The target is an HNH endonuclease from Cyanophyceae, or possibly one domain of it: MGRHPQVNQRVVLLLKRQKGICPFCRLFFRDRDLLEIDHIIPRSQGGLDEFKNLQLLHRHCHDAKSAKDSR

The starting binder is a nanobody (VHH): QVQLQESGGGLVQPGGSLRLSCAASGSTSNIVVMGWYRQVPGKERELVATITSNGYAMFADSARGRFTISRGNAKNTVYLQMNNLKPEDTAVYYCWSNNLYNPKELTWGQGTQVTVSS

Predicted starting complex, target first:
Amino acid sequence: MGRHPQVNQRVVLLLKRQKGICPFCRLFFRDRDLLEIDHIIPRSQGGLDEFKNLQLLHRHCHDAKSAKDSR
Amino acid sequence: QVQLQESGGGLVQPGGSLRLSCAASGSTSNIVVMGWYRQVPGKERELVATITSNGYAMFADSARGRFTISRGNAKNTVYLQMNNLKPEDTAVYYCWSNNLYNPKELTWGQGTQVTVSS
């Protein structure tokens, strides 16, 4: 959680906005969970790199979403 | 526009098992997660289990160890296997799915009643 101060700041803000819940599986994030910062609309599809287009996901949810995005 | 059809509910004695099914139809290519909520009348909905489109299952604490969730061969159907059922598991079980671009906009099935009683 403190390995990358700049990434940690975004993670903290996203956790607060999301009330600690992954929007895909709707389960709470746990300390040992693998997390990914994700663009809601992918950059490849015109999504902007801005906070309102970011969400925090479990890695397994991120992997499932990414497989769909590449289509 | 996704439609979800649940089946498999019913009356069962304590200690018994049921298998719920949820078939998704319509515009299913953007489904990323499917799962189950349950609701006892007068209480808030409670998450039971989820499964990602690539097969990763997660469970709420109340379901862990007794329930399993899986996808069918066509991958547009999910199953909830419920074992060692208790009276506390009595509820309407709702299948749900999300959408890739609007993950907070859930699609819900009509629900299937599970009643665990002697």
């Amino acid at each position: 959680m403190g390995r990358h101060p700049q990434v940690n700041q975004r993670v903290v803000l996203l956790l607060k906005r999301q009330k600690g819940i992954c929007p895909f599986c709707r389960l709470f994030f746990r300390d040992r969970d693998l997390l990914e910062i994700d663009h809601i609309i992918p950059r490849s599809q015109g999504g902007l790199d801005e906070f309102k287009n970011l969400q925090l996901l479990h890695r397994h949810c991120h992997d499932a979403k990414s497989a769909k995005d590449s289509r | 526009q996704v439609q979800l059809q649940e089946s498999g509910g019913g009356l069962v004695q304590p200690g018994g098992s049921l298998r719920l099914s949820c078939a998704a139809s319509g515009s299913t290519s953007n489904i990323v997660v499917m799962g189950w909520y349950r609701q006892v009348p007068g209480k808030e909905r409670e998450l039971v289990a989820t499964i990602t489109s690539n097969g990763y299952a997660m469970f709420a604490d109340s379901a862990r160890g007794r329930f399993t969730i899986s996808r069918g061969n066509a991958k547009n159907t999910v199953y909830l296997q419920m074992n060692n059922l208790k009276p506390e598991d009595t509820a309407v079980y709702y299948c749900w799915s999300n959408n890739l671009y609007n993950p907070k906009e859930l699609t819900w099935g009509q629900g299937t009643q599970v009643t665990v009683s002697s």

The site has two main parts. One is a target loop running through P23, F24, C25, R26 and L27. The other is a helix carrying H60, D63, A64, K65, K68 and D69, with Q45 and R71 on nearby loops. Residues are numbered sequentially along each chain, without an antibody numbering scheme.

All structures and binding effects here are model predictions, not experimental findings. Every edit is in the binder, and each mutant is compared with the working design, the best so far, which begins as the starting nanobody.

Problem. In CDR3, P103 rests on target P23 and F24, while L106 grazes target R26. Is the P103K, L106I mutant a predicted upgrade or downgrade?

Solution. A downgrade. The model cannot place it reliably, so its contacts are unknown. A flexible, charged lysine may be a poor substitute for a rigid ring on this nonpolar patch, though L106I could contribute.

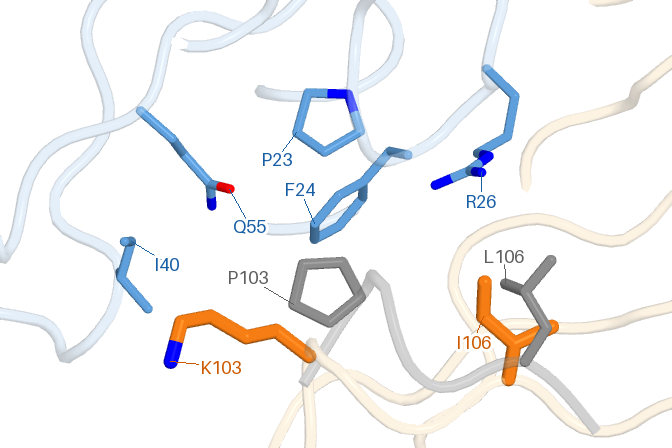
P103K and L106I near target P23, F24 and R26, with old side chains gray, new ones orange and target residues blue. In every panel, a dashed line is a polar contact in that particular model; the text counts only contacts that most of the models share.

Problem. T52 in CDR2 lies against target A64, and L100 in CDR3 against target K65 and K68. Does T52W with L100Q enhance predicted binding?

Solution. No, it reduces binding greatly, and no dependable pose emerges. Tryptophan may not fit where threonine meets the helix, and glutamine offers the lysines' hydrocarbon stems a more polar partner.

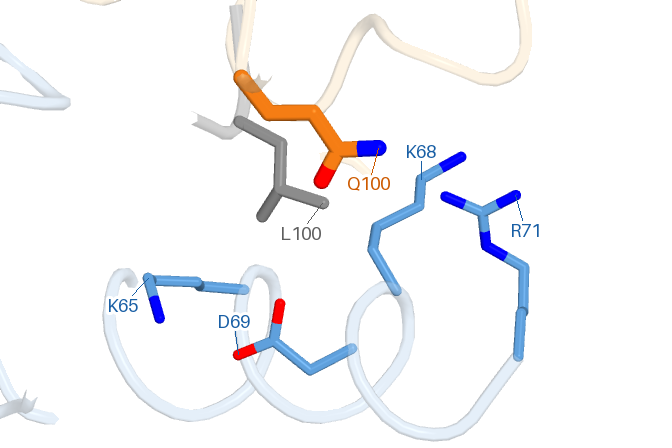
L100Q, overlaid on the earlier pose, with target K65, K68, D69 and R71.

Problem. V33 in CDR1 touches target F24, and T50 in CDR2 touches target C25. With V33I and T50L, would the binder be expected to hold the target more firmly?

Solution. No, far less firmly. Its placement is uncertain. Both side chains grow, which suggests that the fit against this target loop leaves little spare room.

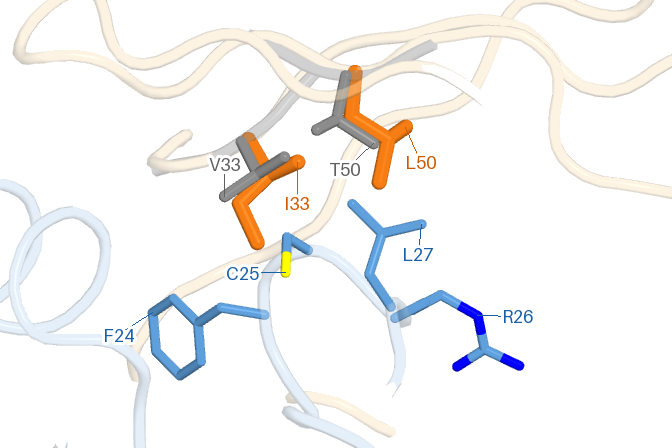
V33I and T50L, overlaid on the earlier pose, with target F24, C25, R26 and L27.

Problem. V32 in CDR1 contacts target F24, A64 and K65, while L100 lies along target K65 and K68. Is V32N with L100N a predicted upgrade or downgrade?

Solution. A downgrade. N32 trades target K65 for K68 and hydrogen-bonds to the A64 backbone. N100 keeps both lysines and bonds to target D69. Binder Y101 now touches D69 but loses its hydrogen bond to target Q45. The new bonds may not repay the cost of pulling two amides out of water.

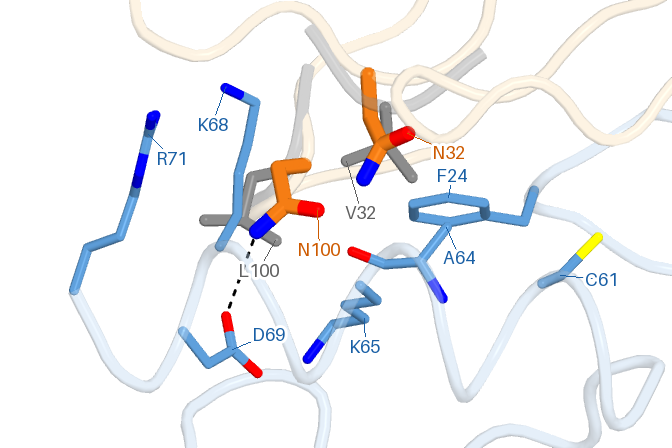
V32N and N100 in place of L100, with target F24, A64, K65, K68 and D69.

Problem. T52 meets target A64, and P103 covers target P23 and F24. Does T52K with P103V enhance predicted binding?

Solution. No, it reduces binding sharply, leaving no trustworthy pose. Lysine brings length and charge to a small nonpolar contact, while valine lacks proline's restraint on the backbone. Either could be responsible.

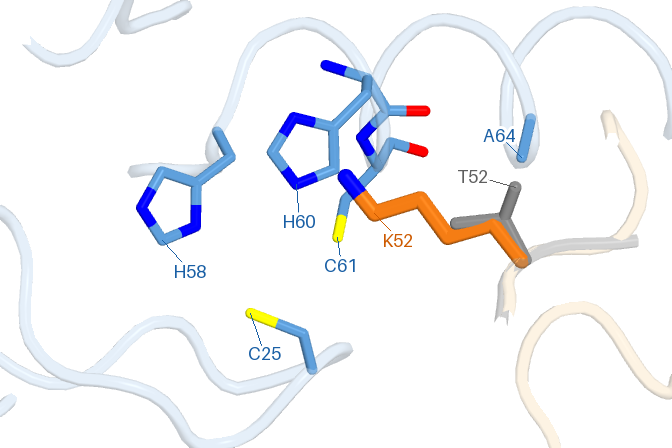
T52K, overlaid on the earlier pose, with target H58, H60, C61 and A64.

Problem. Within CDR2, T52 touches target A64, and M58 lies against target L27 and H60. Would T52M and M58F be expected to give a firmer hold?

Solution. No, a much weaker one, with no settled arrangement. Both new residues are hydrophobic, so shape is the likelier problem: methionine is longer than threonine, and a phenyl ring cannot bend as methionine does.

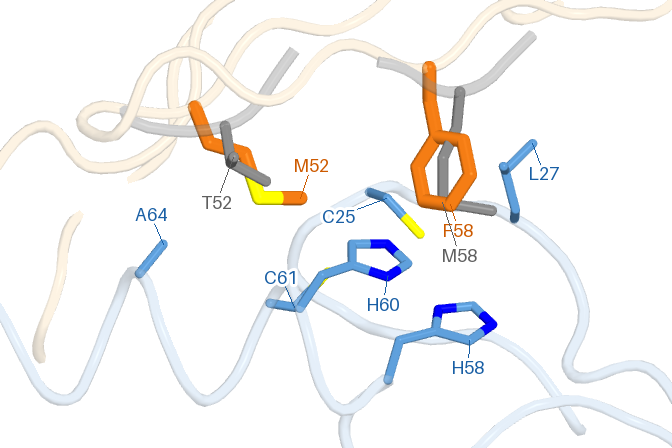
M58F and T52M with target L27, H58, H60 and A64.

Problem. V33 sits against target F24, and Y56 in CDR2 against target H60. Is V33F with Y56T a predicted upgrade or downgrade?

Solution. A large downgrade. The model finds no convincing pose. Phenylalanine may crowd target F24, while threonine gives up the broad ring that lay against the histidine.

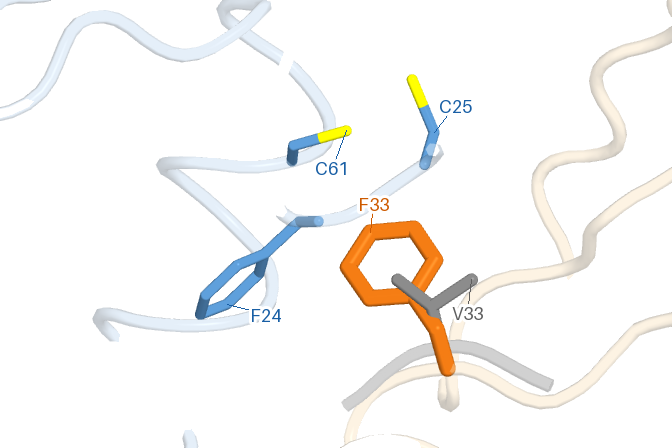
V33F with target F24, C25 and C61.

Problem. I31 in CDR1 only brushes target K68, and N54 in CDR2 touches target A64. Does I31V with N54W enhance predicted binding?

Solution. No, it reduces binding greatly, and the pose is unresolved. Tryptophan may be too bulky beside the helix, although trimming residue 31 could also disturb CDR1.

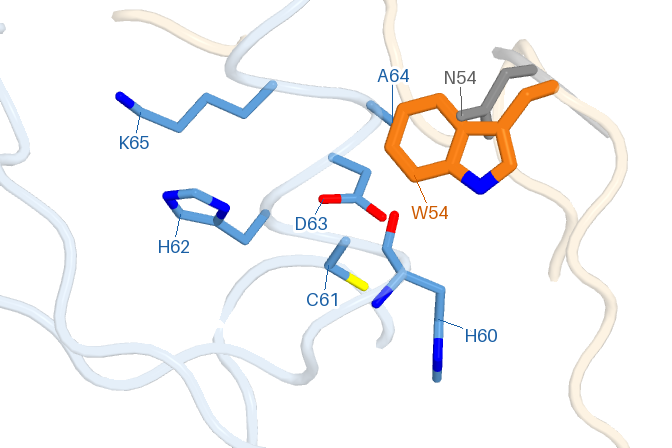
N54W, overlaid on the earlier pose, with target H60, D63, A64 and K65.

Problem. V32 meets target F24, A64 and K65, and T52 also meets A64. With V32Y and T52K, would the binder be expected to hold on more firmly?

Solution. No, far less firmly, and it cannot be placed with confidence. Two larger side chains probably compete for space around the same alanine. T52K has now fared badly with two different partners, which casts suspicion on it.

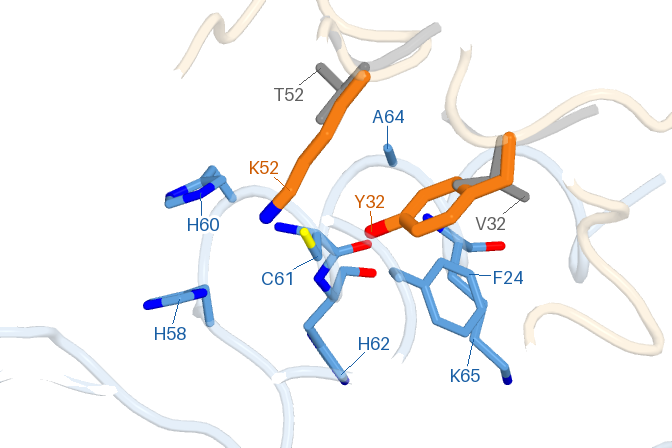
V32Y and T52K, overlaid on the earlier pose, with target F24, H60, A64 and K65.

Problem. N54 touches target A64, and L100 lies along target K65 and K68. Is N54L with L100F a predicted upgrade or downgrade?

Solution. An upgrade, and this mutant becomes the working design. L54 spreads across target D63, A64 and A67. F100 keeps both lysines and adds target P42 and D69. Binder T52 also reaches target H60, and binder W96 reaches target C25. Broader nonpolar packing probably helps, with leucine fitting where tryptophan may not, but the credit cannot be divided between the edits.

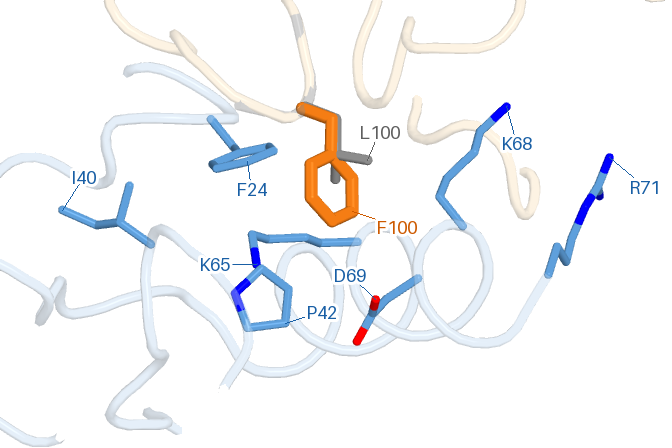
L100F with target P42, K65, K68 and D69.

Problem. T52 now touches target H60 and A64, while N98 in CDR3 hydrogen-bonds to the backbone of target F24. Does T52S with N98Q enhance predicted binding?

Solution. No, these conservative edits reduce binding greatly and leave no reliable pose. Serine lacks threonine's methyl group, so position 52 may need a particular shape as well as small size. Glutamine's extra carbon could also misplace the hydrogen bond.

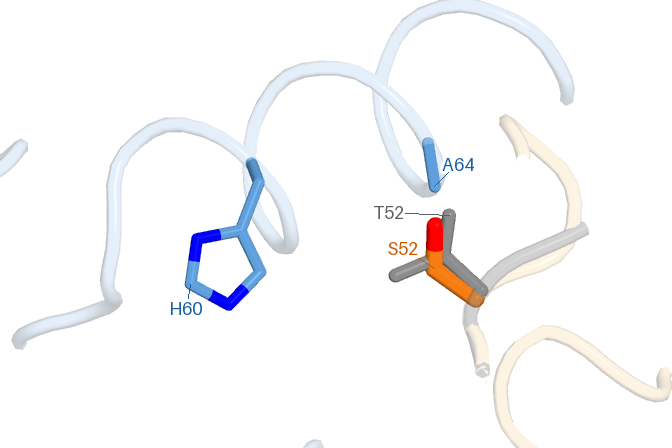
T52S, overlaid on the earlier pose, with target H60 and A64.

Problem. F100 contacts target P42, K65, K68 and D69, and its CDR3 neighbor Y101 hydrogen-bonds to target Q45. Would F100L and Y101R be expected to give a firmer hold?

Solution. Yes, a firmer one. The working design now carries N54L and Y101R, with its original L100 restored. R101 keeps the bond to target Q45 and adds a salt bridge to target D69. L100 retains only the two lysines, and binder V32, L54 and W96 lose target K65, A67 and C25, respectively. The charge pair plausibly outweighs the lost packing, though Y101R is not tested alone.

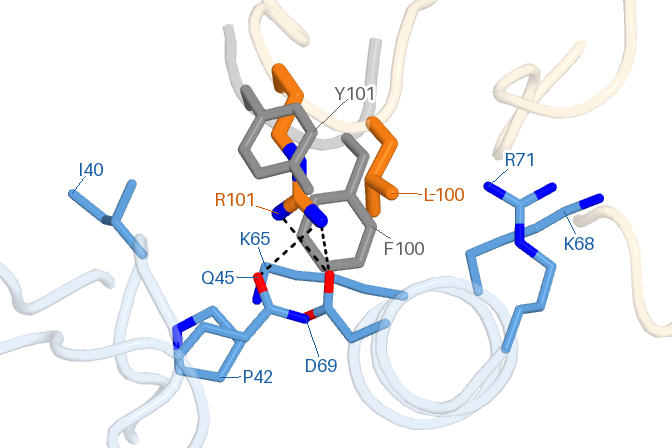
F100L and Y101R with target P42, Q45, K65, K68 and D69.

Problem. T52 lies against target H60 and A64, and R101 links target Q45 and D69. Is T52L with R101K a predicted upgrade or downgrade?

Solution. A large downgrade, with no credible pose. Lysine keeps the charge but lacks arginine's broad, forked tip for engaging two partners. It may not be the cause, however, since every mutant that replaces T52 has fared badly.

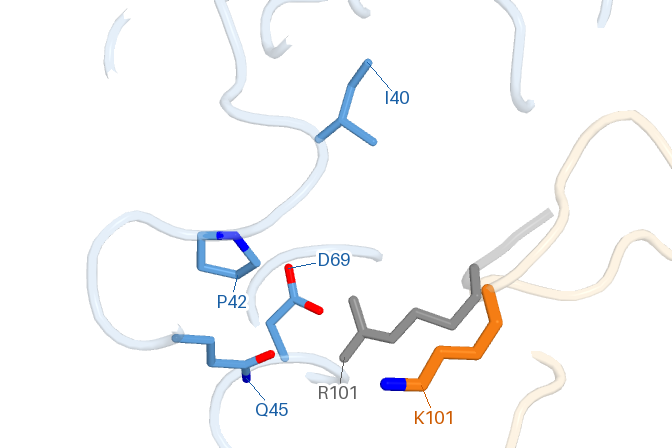
R101K, overlaid on the earlier pose, with target P42, Q45 and D69.

Problem. The backbone of S29 in CDR1 hydrogen-bonds to target K68 and R71, and Y56 rests on target H60. Does S29I with Y56W enhance predicted binding?

Solution. No, it reduces binding greatly. W56 still touches target H60, and I29 keeps the bond to K68 but loses that to R71. Branched isoleucine may shift the loop backbone, although one lost bond does not fully explain so large a drop.

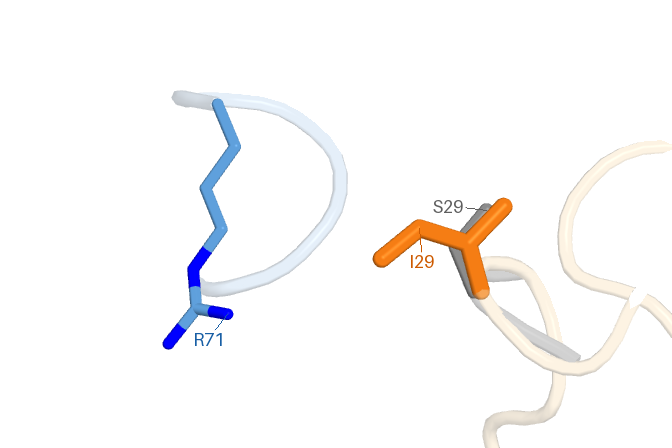
S29I with target R71.

Problem. F59 in CDR2 skims target L27, while R101 bonds to target Q45 and D69. With F59Y and R101P, would the binder be expected to hold on more firmly?

Solution. No, less firmly. Y59 only skims target L27 and R30, and P101 has no lasting contact with the target. Binder V32 regains target K65 and binder N98 settles against target F24, but these apparently cannot replace arginine's hydrogen bond and salt bridge.

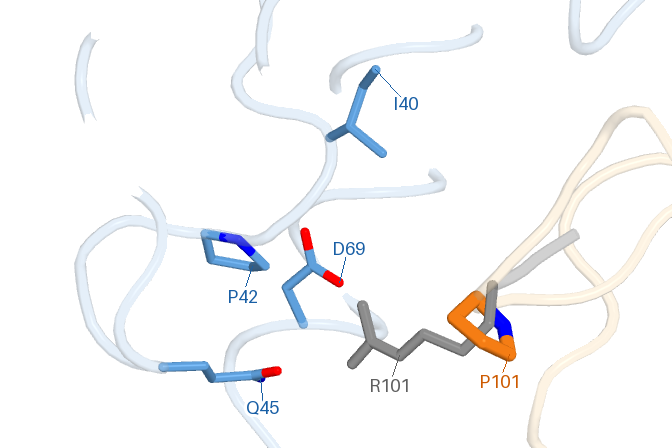
R101P with target P42, Q45 and D69.

Problem. S29 bonds through its backbone to target K68 and R71, and V33 touches target F24. Is S29I with V33A a predicted upgrade or downgrade?

Solution. A large downgrade. I29 again bonds only to K68, and binder N30 also loses its bond to target R71. A33 hardly reaches target F24, though binder T50 gains a bond to the target C25 backbone. The loosened grip on R71 may matter, and position 33 seems to need valine's size, since larger and smaller residues both appear in poor mutants.

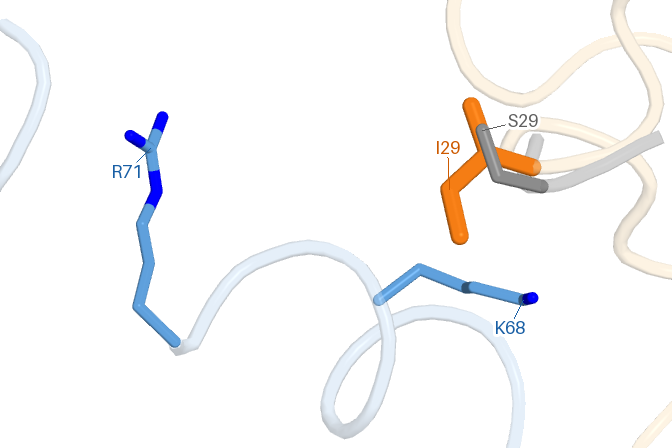
S29I with target K68 and R71.

Problem. I31 grazes target K68, and M58 now lies against target L27, H58 and H60. Does I31K with M58Y enhance predicted binding?

Solution. No, it reduces binding sharply, and the pose is uncertain. The new lysine may be repelled by target K68. Tyrosine, like phenylalanine earlier, may be too rigid for the space methionine occupies.

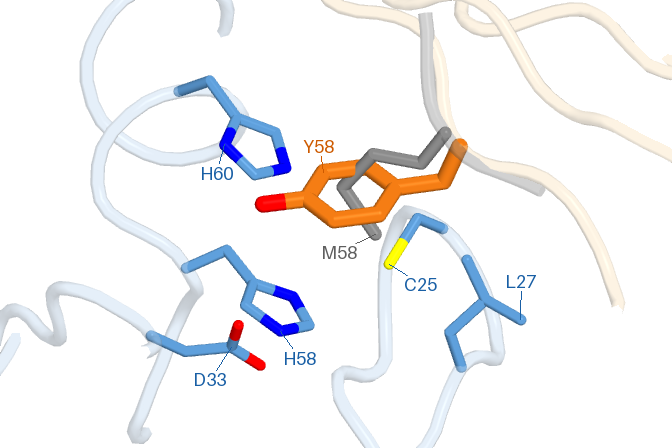
M58Y, overlaid on the earlier pose, with target L27, H58 and H60.

Problem. S53 in CDR2 brushes target A64 and K68, and P103 rests on target P23 and F24. Would S53G and P103L be expected to give a firmer hold?

Solution. No, a much weaker one. G53 brushes only A64, and L103 keeps both of proline's partners. Binder I31 gains a backbone bond to target K68 and binder L100 reaches target F24, but S29 and N30 lose their bonds to target R71, and N98 loses its bond to the F24 backbone. Adding glycine and removing proline both free the backbone, which may unsettle the loops.

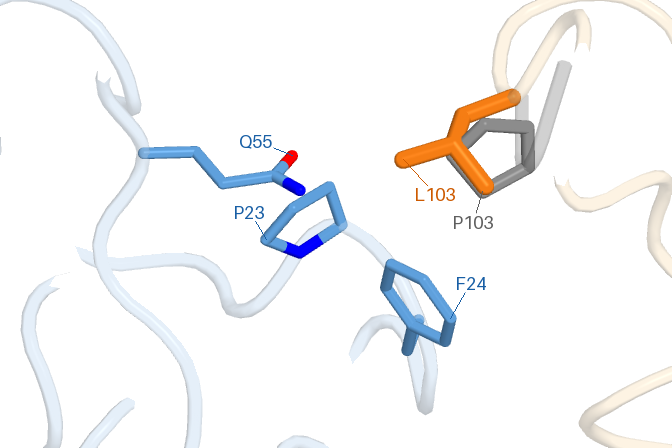
P103L with target P23, F24 and Q55.

The best design overall carries N54L and Y101R. It is predicted to bind far better than the start, with moderate confidence in the modelled interface: QVQLQESGGGLVQPGGSLRLSCAASGSTSNIVVMGWYRQVPGKERELVATITSLGYAMFADSARGRFTISRGNAKNTVYLQMNNLKPEDTAVYYCWSNNLRNPKELTWGQGTQVTVSS

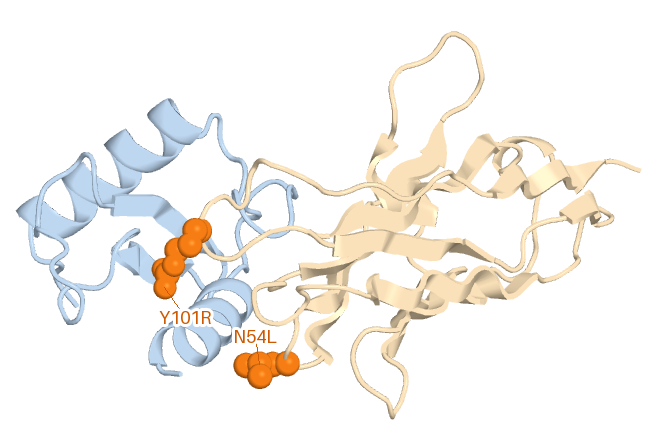
The final complex, with the target pale blue, the binder pale orange and the side chains that differ from the start as orange spheres.

Against the target's P23–L27 loop, the predictions favor compact, closely fitted binder residues: valines at 32 and 33, threonine at 50, proline at 103, and an asparagine at 98 that bonds to the target F24 backbone. Along the helix they favor threonine at 52, leucine at 54 over target D63 and A64, tyrosine at 56 and flexible methionine at 58 around target H60, and a nonpolar residue at 100 along the stems of target K65 and K68.

For polar contacts, they favor arginine at binder position 101, joining target Q45 and D69, and a CDR1 in which S29 and N30 keep hold of target R71.

They disfavor replacing binder T52, V33 or P103, placing rings at 58 or tryptophan at 54, introducing isoleucine at 29, and exchanging nonpolar packing at 32 and 100 for amides. Because every mutant pairs two edits, each of these single-position preferences remains an inference.